The target is the transcriptional regulatory protein AfsQ1 from Pseudobythopirellula maris.

Target sequence: MTTKLASSNELVFVDDDEMEVMLIRQYLERSQIENKLLAFGSGEELLEHLSAITDAADGHPSLLLIDVRMPSMDGFEVTEAVRRLPNYDELPPIIMFSNSDNPADIARSKEVGADEYVIKPTDGPAYIEFLNSLVPEG

Starting binder sequence: NSEREEKLRRYRKLIKQFEEKKEEAKREERRVKRLPPTPENERELKRLRHQIVKAKMLIEIFEDKTQ

Here is the predicted structure of the unmutated complex.
Amino acid sequence: MTTKLASSNELVFVDDDEMEVMLIRQYLERSQIENKLLAFGSGEELLEHLSAITDAADGHPSLLLIDVRMPSMDGFEVTEAVRRLPNYDELPPIIMFSNSDNPADIARSKEVGADEYVIKPTDGPAYIEFLNSLVPEG
Amino acid sequence: NSEREEKLRRYRKLIKQFEEKKEEAKREERRVKRLPPTPENERELKRLRHQIVKAKMLIEIFEDKTQ
Repeated sequence: MTTKLASSNELVFVDDDEMEVMLIRQYLERSQIENKLLAFGSGEELLEHLSAITDAADGHPSLLLIDVRMPSMDGFEVTEAVRRLPNYDELPPIIMFSNSDNPADIARSKEVGADEYVIKPTDGPAYIEFLNSLVPEG
Repeated sequence: NSEREEKLRRYRKLIKQFEEKKEEAKREERRVKRLPPTPENERELKRLRHQIVKAKMLIEIFEDKTQ
């Protein structure tokens, strides 16, 4: 895992499934991550939030975790739209966070500007290990 | 104290809700497994299995909090 939290700003999670939001909130409490979580149920809500940040250079989220399969805007469309915002072409780091192991989805994630593709863990220890891997080593 | 007792009551209620969601997903998984194995039905089986896994993870979390 080479993608790391880029700052002390919020970690952002985009997923339309409330169970997924509850899972990450609970596992963050058990992780080494100190960043606050900001969750959005849609790409539209995320984009509205990012567009309202007046100091983009210092106001970027520390990292975006974006689900692939969502109604209206899927995770690829969301990622592409984020990377087209002013000052967002390289930061924040974006991880596609998906149940899918489909090679086409993995390849597509790179094309739209995601930094990494991670398959959602299916047990608590693996989920916490993933979250802890985001913490910069030094 | 009454704050701890209220919190435990909420956790037990959440566990019950996730148990119900899990059992509902399992029933639907059994139903879809009996259908022809079309790509649509295979995708639905995967979705239901993921729902079962998520419910199990949440039950485990909140069971831990009640101990």

However plausible they seem, the structures and binding effects described here are computed predictions, not measurements.

## Trial 1: Positions 50, 54 and 57

His50→Arg/Lys54→Ala/Met57→Val is computed to be strongly unfavorable. In the parent sequence, all three positions lie on the binder's second helix. His50 rests against target Asn99, Lys54 forms salt bridges with target Asp17 and Glu20, and Met57 lies against target Leu23, Tyr27, Thr122 and Asp123. The variant has no reliable modelled pose, so the loss of charge pairing and nonpolar reach is only a likely explanation.

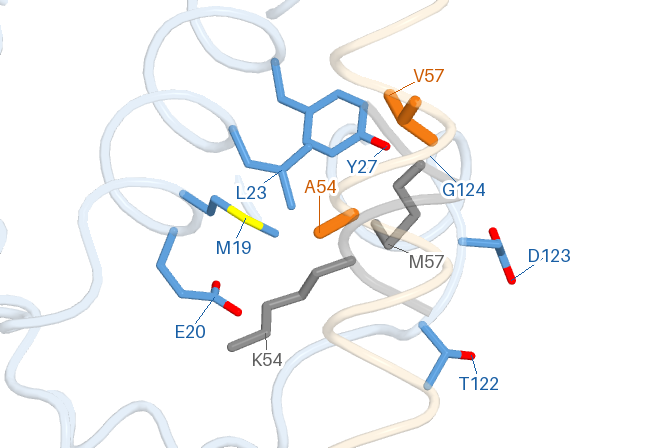
Met57→Val and Lys54→Ala near target Glu20, Leu23 and Tyr27, with old side chains in gray, new ones in orange and target residues in blue. The close-ups each come from a single predicted structure, whose polar contacts are dashed; the description keeps to bonds found in a majority of the models.

## Trial 2: Positions 53, 54 and 57

The computed effect of Val53→Ala/Lys54→Asp/Met57→Gln is also strongly unfavorable, and the binder cannot be placed with confidence. Aspartate would bring a negative charge toward the target's acidic Asp17 and Glu20, while glutamine would put a polar amide beside target Leu23. Alanine shortens a side chain that touches target Thr122. These effects cannot be separated here.

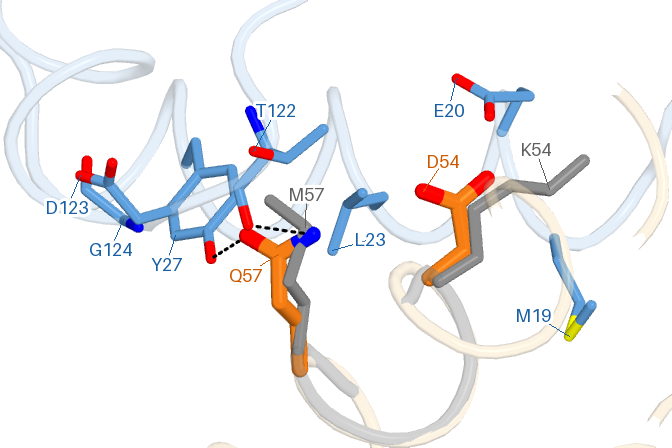
Met57→Gln and Lys54→Asp, with target Met19, Glu20, Leu23 and Tyr27.

## Trial 3: Positions 18, 51 and 57

Phe18→Tyr/Gln51→Arg/Met57→Val is computed to be unfavorable. On the binder's first helix, Tyr18 keeps the phenylalanine's contact with target Met19 but loses Met22. Val57 reaches only target Leu23, and neighboring binder residues lose Asn99 and Thr122. Salt bridges form from binder Arg51 to target Asp17 and from binder Lys21 to target Glu18, while that from binder Asp64 to target Arg30 disappears. The added charge pairs apparently fail to offset the thinner packing.

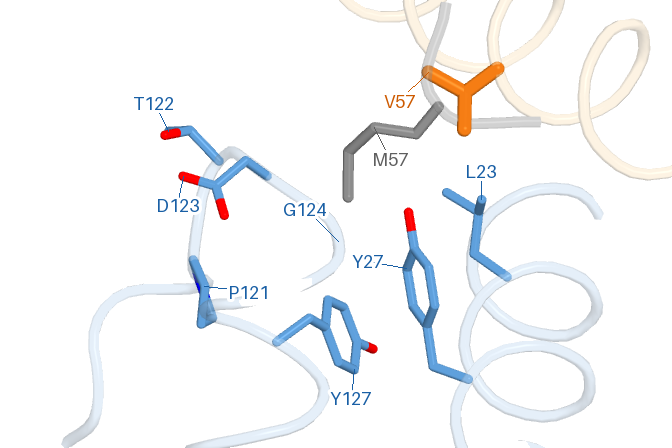
Met57→Val among target Leu23, Tyr27, Thr122 and Asp123.

## Trial 4: Position 61

On its own, Ile61→Tyr is computed to be strongly unfavorable. The isoleucine, late in the second helix, lies against target Gln26 and Tyr27. Tyrosine keeps these contacts, extends to Arg30, and hydrogen-bonds to Glu29 and the Gln26 backbone. Meanwhile, binder Met57 exchanges target Tyr27 for Tyr127. The ring may crowd a site suited to a compact side chain, although the contacts alone do not explain so large a penalty.

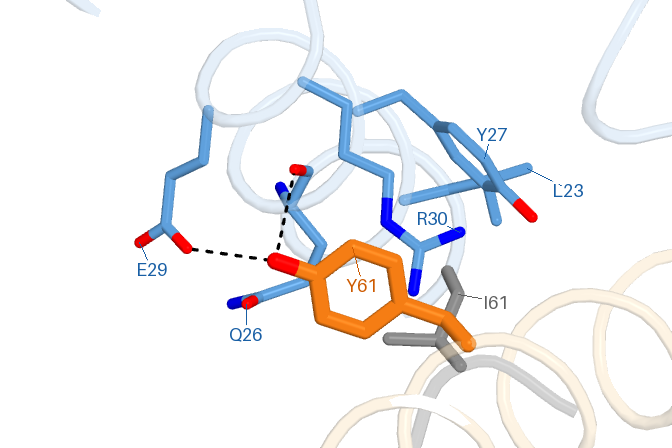
Ile61→Tyr beside target Gln26, Tyr27, Glu29 and Arg30.

## Trial 5: Positions 57, 58 and 61

For Met57→Tyr/Leu58→Met/Ile61→Asp, the computed outcome is strongly unfavorable. The original side chains form a nonpolar strip along a target helix, with binder Leu58 covering target Met19, Met22 and Leu23. No dependable pose emerges for the variant. A rigid ring at 57 and a carboxylate at 61, which would be costly to shield from water, could each disrupt this strip.

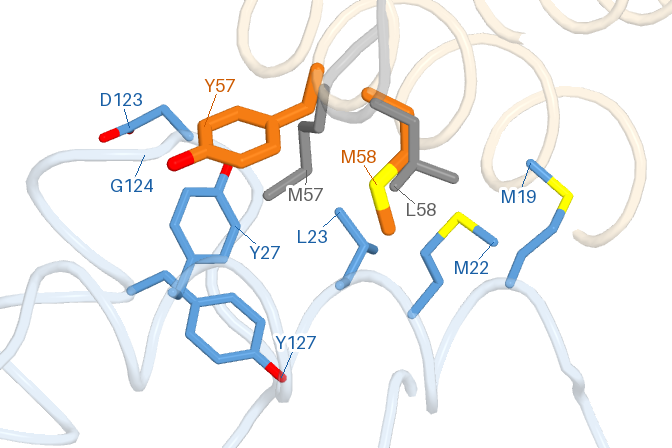
Met57→Tyr and Leu58→Met laid onto the parent's pose, near target Met19, Met22, Leu23 and Tyr27.

## Trial 6: Positions 58, 61 and 62

Leu58→Pro/Ile61→Arg/Phe62→Tyr is likewise computed to be strongly unfavorable, leaving the binder's placement uncertain. Proline lacks the amide hydrogen needed for regular helical bonding, and arginine brings a long, charged side chain close to target Arg30. Tyrosine adds a hydroxyl to a ring that sits against target Met22 and Gln26. Any of these might contribute.

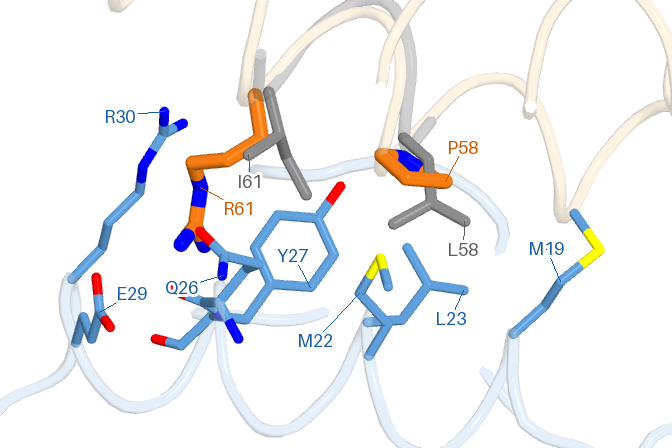
Ile61→Arg and Leu58→Pro superimposed on the parent's pose, with target Met22, Leu23, Gln26 and Arg30.

## Trial 7: Positions 43, 47 and 50

Arg43→Asp/Arg47→Tyr/His50→Gly is computed to be favorable and becomes the parent sequence. Neither arginine, early in the second helix, has a stable partner on the target. Tyr47 now lies against Arg69 in a target loop, Asp43 grazes the same region, and Gly50 retains only a trace of the Asn99 contact. Binder Glu44 gains a salt bridge to Arg69, while binder Lys21 and Gln51 engage target Met19 and Asp17, respectively.

At the other end, binder Asp64 and Lys65 lose their salt bridges to target Arg30 and Glu29. Removing positive charge near Arg69 and offering it an aromatic face plausibly outweighs these losses, though no single substitution can be credited.

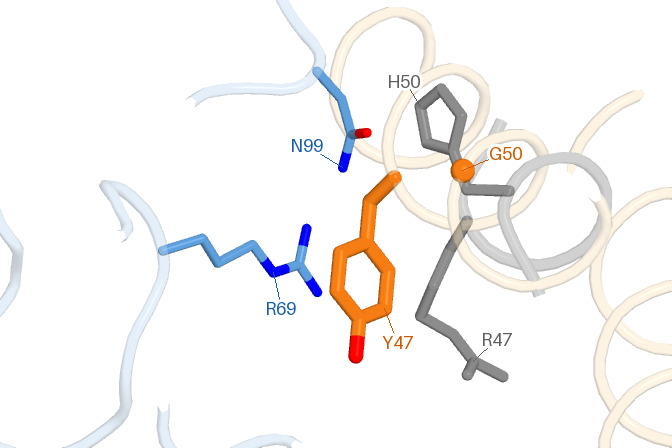
His50→Gly and Arg47→Tyr, with target Arg69 and Asn99.

## Trial 8: Position 21

Lys21→Pro is computed to be roughly neutral, so the parent sequence is retained. Both side chains touch target Met19 from the first helix. Elsewhere, binder Gln51 loses its hydrogen bond to target Asp17, and binder Lys54 no longer sits close to the like-charged target Lys120. Such tolerance of proline is surprising in a helix and suggests that the lysine itself contributes little.

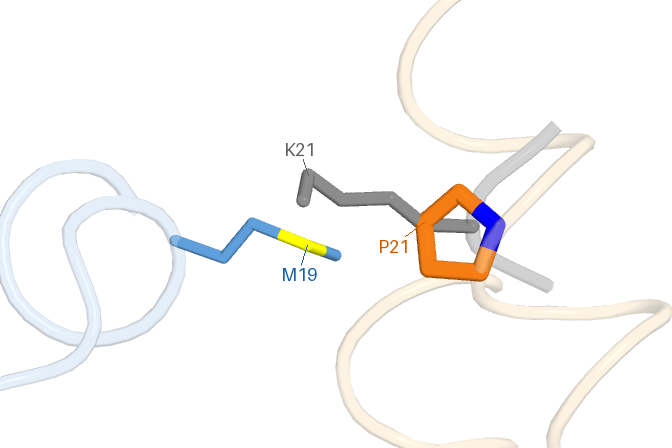
Lys21→Pro next to target Met19.

## Trial 9: Position 53

The single substitution Val53→Ala is computed to be favorable and is carried forward. Alanine preserves the contact with Thr122 in a target loop. Binder Lys54 is relieved of its proximity to target Lys120, although binder Gln51 loses its hydrogen bond and binder Asp43 approaches the like-charged target Asp105. A smaller side chain with a higher helix propensity may let the helix settle more comfortably. The result also suggests that the penalty in trial 2 arises from the substitutions at 54 and 57.

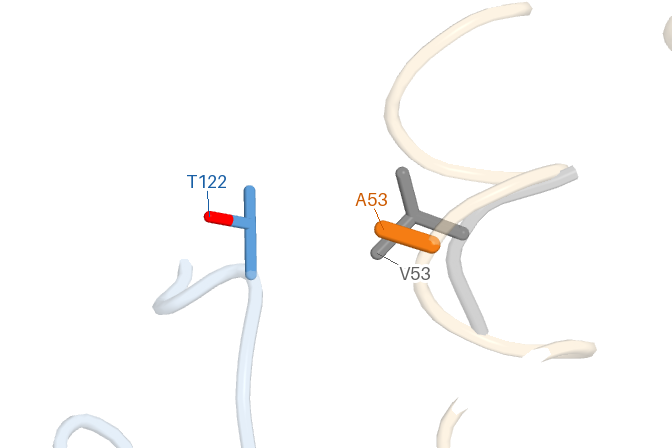
Val53→Ala beside target Thr122.

## Trial 10: Position 50

With Gly50→Tyr, the computed effect is about neutral, and glycine stays. Whereas glycine only brushes target Asn99, tyrosine lies against Glu20, Asn99 and Lys120 and hydrogen-bonds to Glu20. Binder Asp43 is no longer close to target Asp105, but binder Met57 loses the contact it has with target Tyr127 in the parent sequence. The site evidently has room for a ring, though filling it brings no net predicted gain.

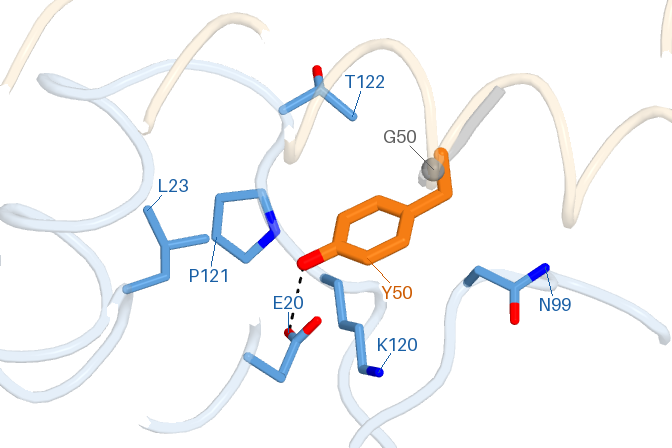
Gly50→Tyr among target Glu20, Asn99 and Lys120.

## Trial 11: Positions 44, 54 and 58

Glu44→Gln/Lys54→Arg/Leu58→His is computed to be strongly unfavorable. Gln44 reduces the salt bridge with target Arg69 to a hydrogen bond. Arg54 still pairs with target Glu20 and gains a hydrogen bond to Asn99, but it loses Asp17 and Met19 and approaches the positive Lys120. His58 keeps the leucine's neighbors and bonds to the target Met19 backbone, yet places a polar ring on a nonpolar patch. Binder Phe62 also loses target Gln26. Poorer charge pairing and polar burial probably outweigh the new hydrogen bonds.

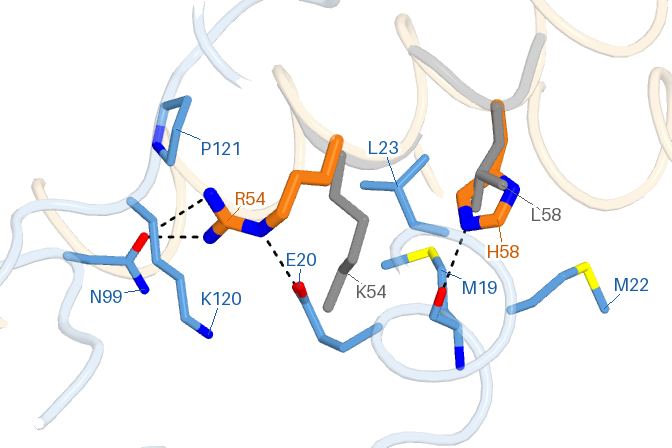
Lys54→Arg and Leu58→His, with target Met19, Glu20, Leu23 and Lys120.

## Trial 12: Positions 43, 54 and 55

An unfavorable effect is computed for Asp43→Tyr/Lys54→Gln/Ala55→Tyr. Tyr43 removes the like-charge pairing with target Asp105 and rests on Arg69 and Ser100, while Tyr55 turns a glancing contact with target Met19 into a firm one. Gln54 maintains the lysine's packing against target Met19, Glu20 and Leu23 but cannot form its salt bridges. Binder Lys21 and Phe62 lose target Met19 and Gln26, respectively. The missing charge at 54 is a plausible cause, although it is not isolated.

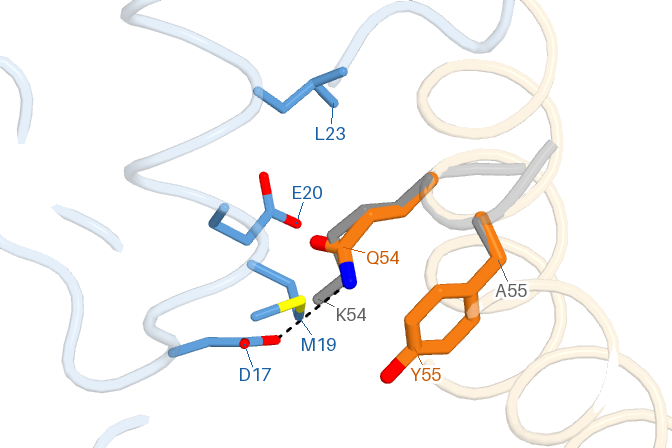
Lys54→Gln and Ala55→Tyr near target Asp17, Met19, Glu20 and Leu23.

## Trial 13: Positions 18, 21 and 65

Phe18→Thr/Lys21→Leu/Lys65→Ser is computed to be unfavorable. Where phenylalanine covers target Met19 and Met22, the small, polar threonine scarcely reaches Met19. Leu21 preserves the lysine's contact with Met19, Ser65 gives up a marginal one with target Gln26, and binder Phe62 loses Gln26 as well. Since position 21 tolerates even proline and Lys65 is peripheral, loss of the ring at 18 is the likeliest explanation.

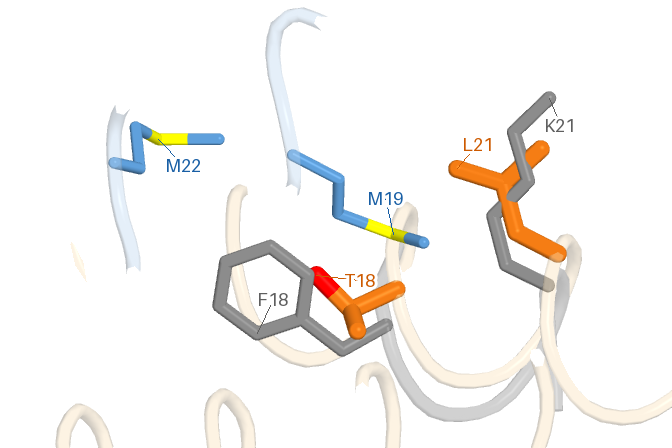
Phe18→Thr and Lys21→Leu, with target Met19 and Met22.

## Trial 14: Position 62

By itself, Phe62→Pro has a strongly unfavorable computed effect. The ring's contacts with target Met22 and Gln26 give way to a faint touch on Arg30. Binder Lys54 and Ile61 also lose target Leu23 and Tyr27, respectively, despite new contacts from binder Leu14 to Met22 and from binder Lys65 to Gln26. These scattered changes suggest that proline distorts the end of the helix as well as removing aromatic surface.

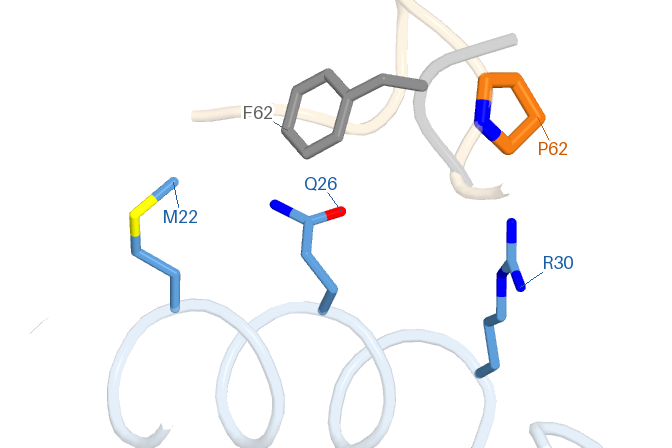
Phe62→Pro near target Met22, Gln26 and Arg30.

## Trial 15: Positions 57, 61 and 62

Met57→Ile/Ile61→Tyr/Phe62→His is computed to be strongly unfavorable. Like valine in trial 3, the branched Ile57 reaches only target Leu23, giving up Tyr27, Thr122, Asp123 and Tyr127. Tyr61 retains only target Gln26, and His62 hardly meets target Met22. Binder Ala53 and Lys54 lose target Thr122 and Met19, and although binder Gln51 regains its hydrogen bond, Lys54 again nears target Lys120. Tyr61 is already costly alone, so the share of the other substitutions is uncertain.

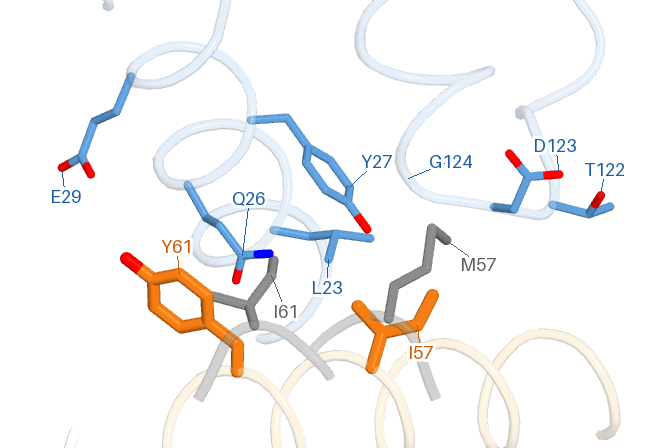
Met57→Ile and Ile61→Tyr among target Leu23, Gln26, Tyr27 and Thr122.

## Trial 16: Position 21

The computed effect of Lys21→Arg is essentially neutral, and lysine is kept. Arginine maintains the contact with target Met19 and adds a salt bridge to target Asp17. That aspartate already pairs with binder Lys54, which may explain why another positive partner adds little.

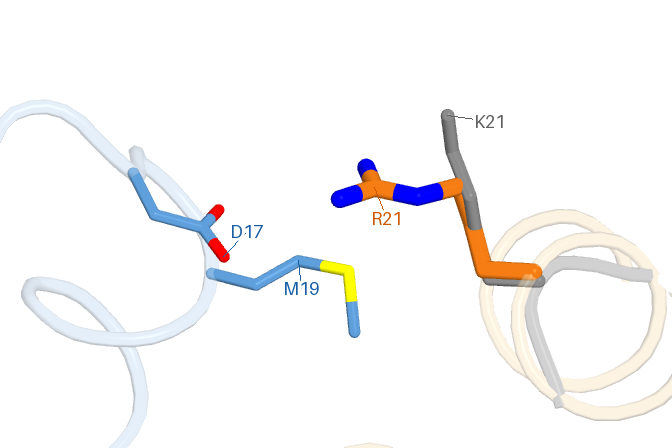
Lys21→Arg beside target Asp17 and Met19.

## What the predictions favor

The best design carries Arg43→Asp/Arg47→Tyr/His50→Gly/Val53→Ala, from trials 7 and 9. It is computed to be favorable relative to the starting binder, and its interface is modelled with confidence.

Final binder sequence: NSEREEKLRRYRKLIKQFEEKKEEAKREERRVKRLPPTPENEDELKYLRGQIAKAKMLIEIFEDKTQ

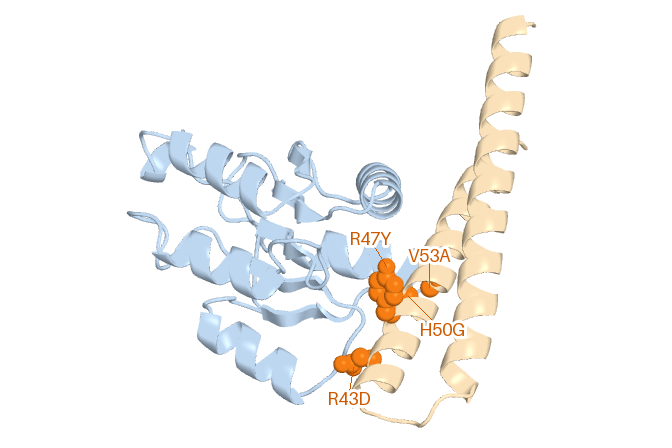
The final complex, with the target in pale blue, the binder in pale orange and side chains that differ from the start as orange spheres.

The predictions favor a nonpolar face against the target helix running from Met19 to Tyr27. On the binder, this means phenylalanine at 18 and 62, leucine at 58, a compact isoleucine at 61, and a long, flexible methionine at 57 that also reaches target Thr122, Asp123 and Tyr127. Binder Lys54 complements this face by pairing with target Asp17 and Glu20. Much of this evidence comes from combined substitutions, so individual preferences remain inferences.

Toward the target's loops, the favored arrangement has a small alanine at 53 against Thr122, binder Glu44 and Tyr47 engaging Arg69, and binder Lys46 paired with Asp101. Positions 21 and 50 appear permissive.

The predictions argue against tyrosine at 61 and proline at 62 and, less directly, against branched residues at 57, polar groups within the nonpolar face, and replacing Lys54. Extra hydrogen bonds or salt bridges are not expected to compensate for disturbing this central packing.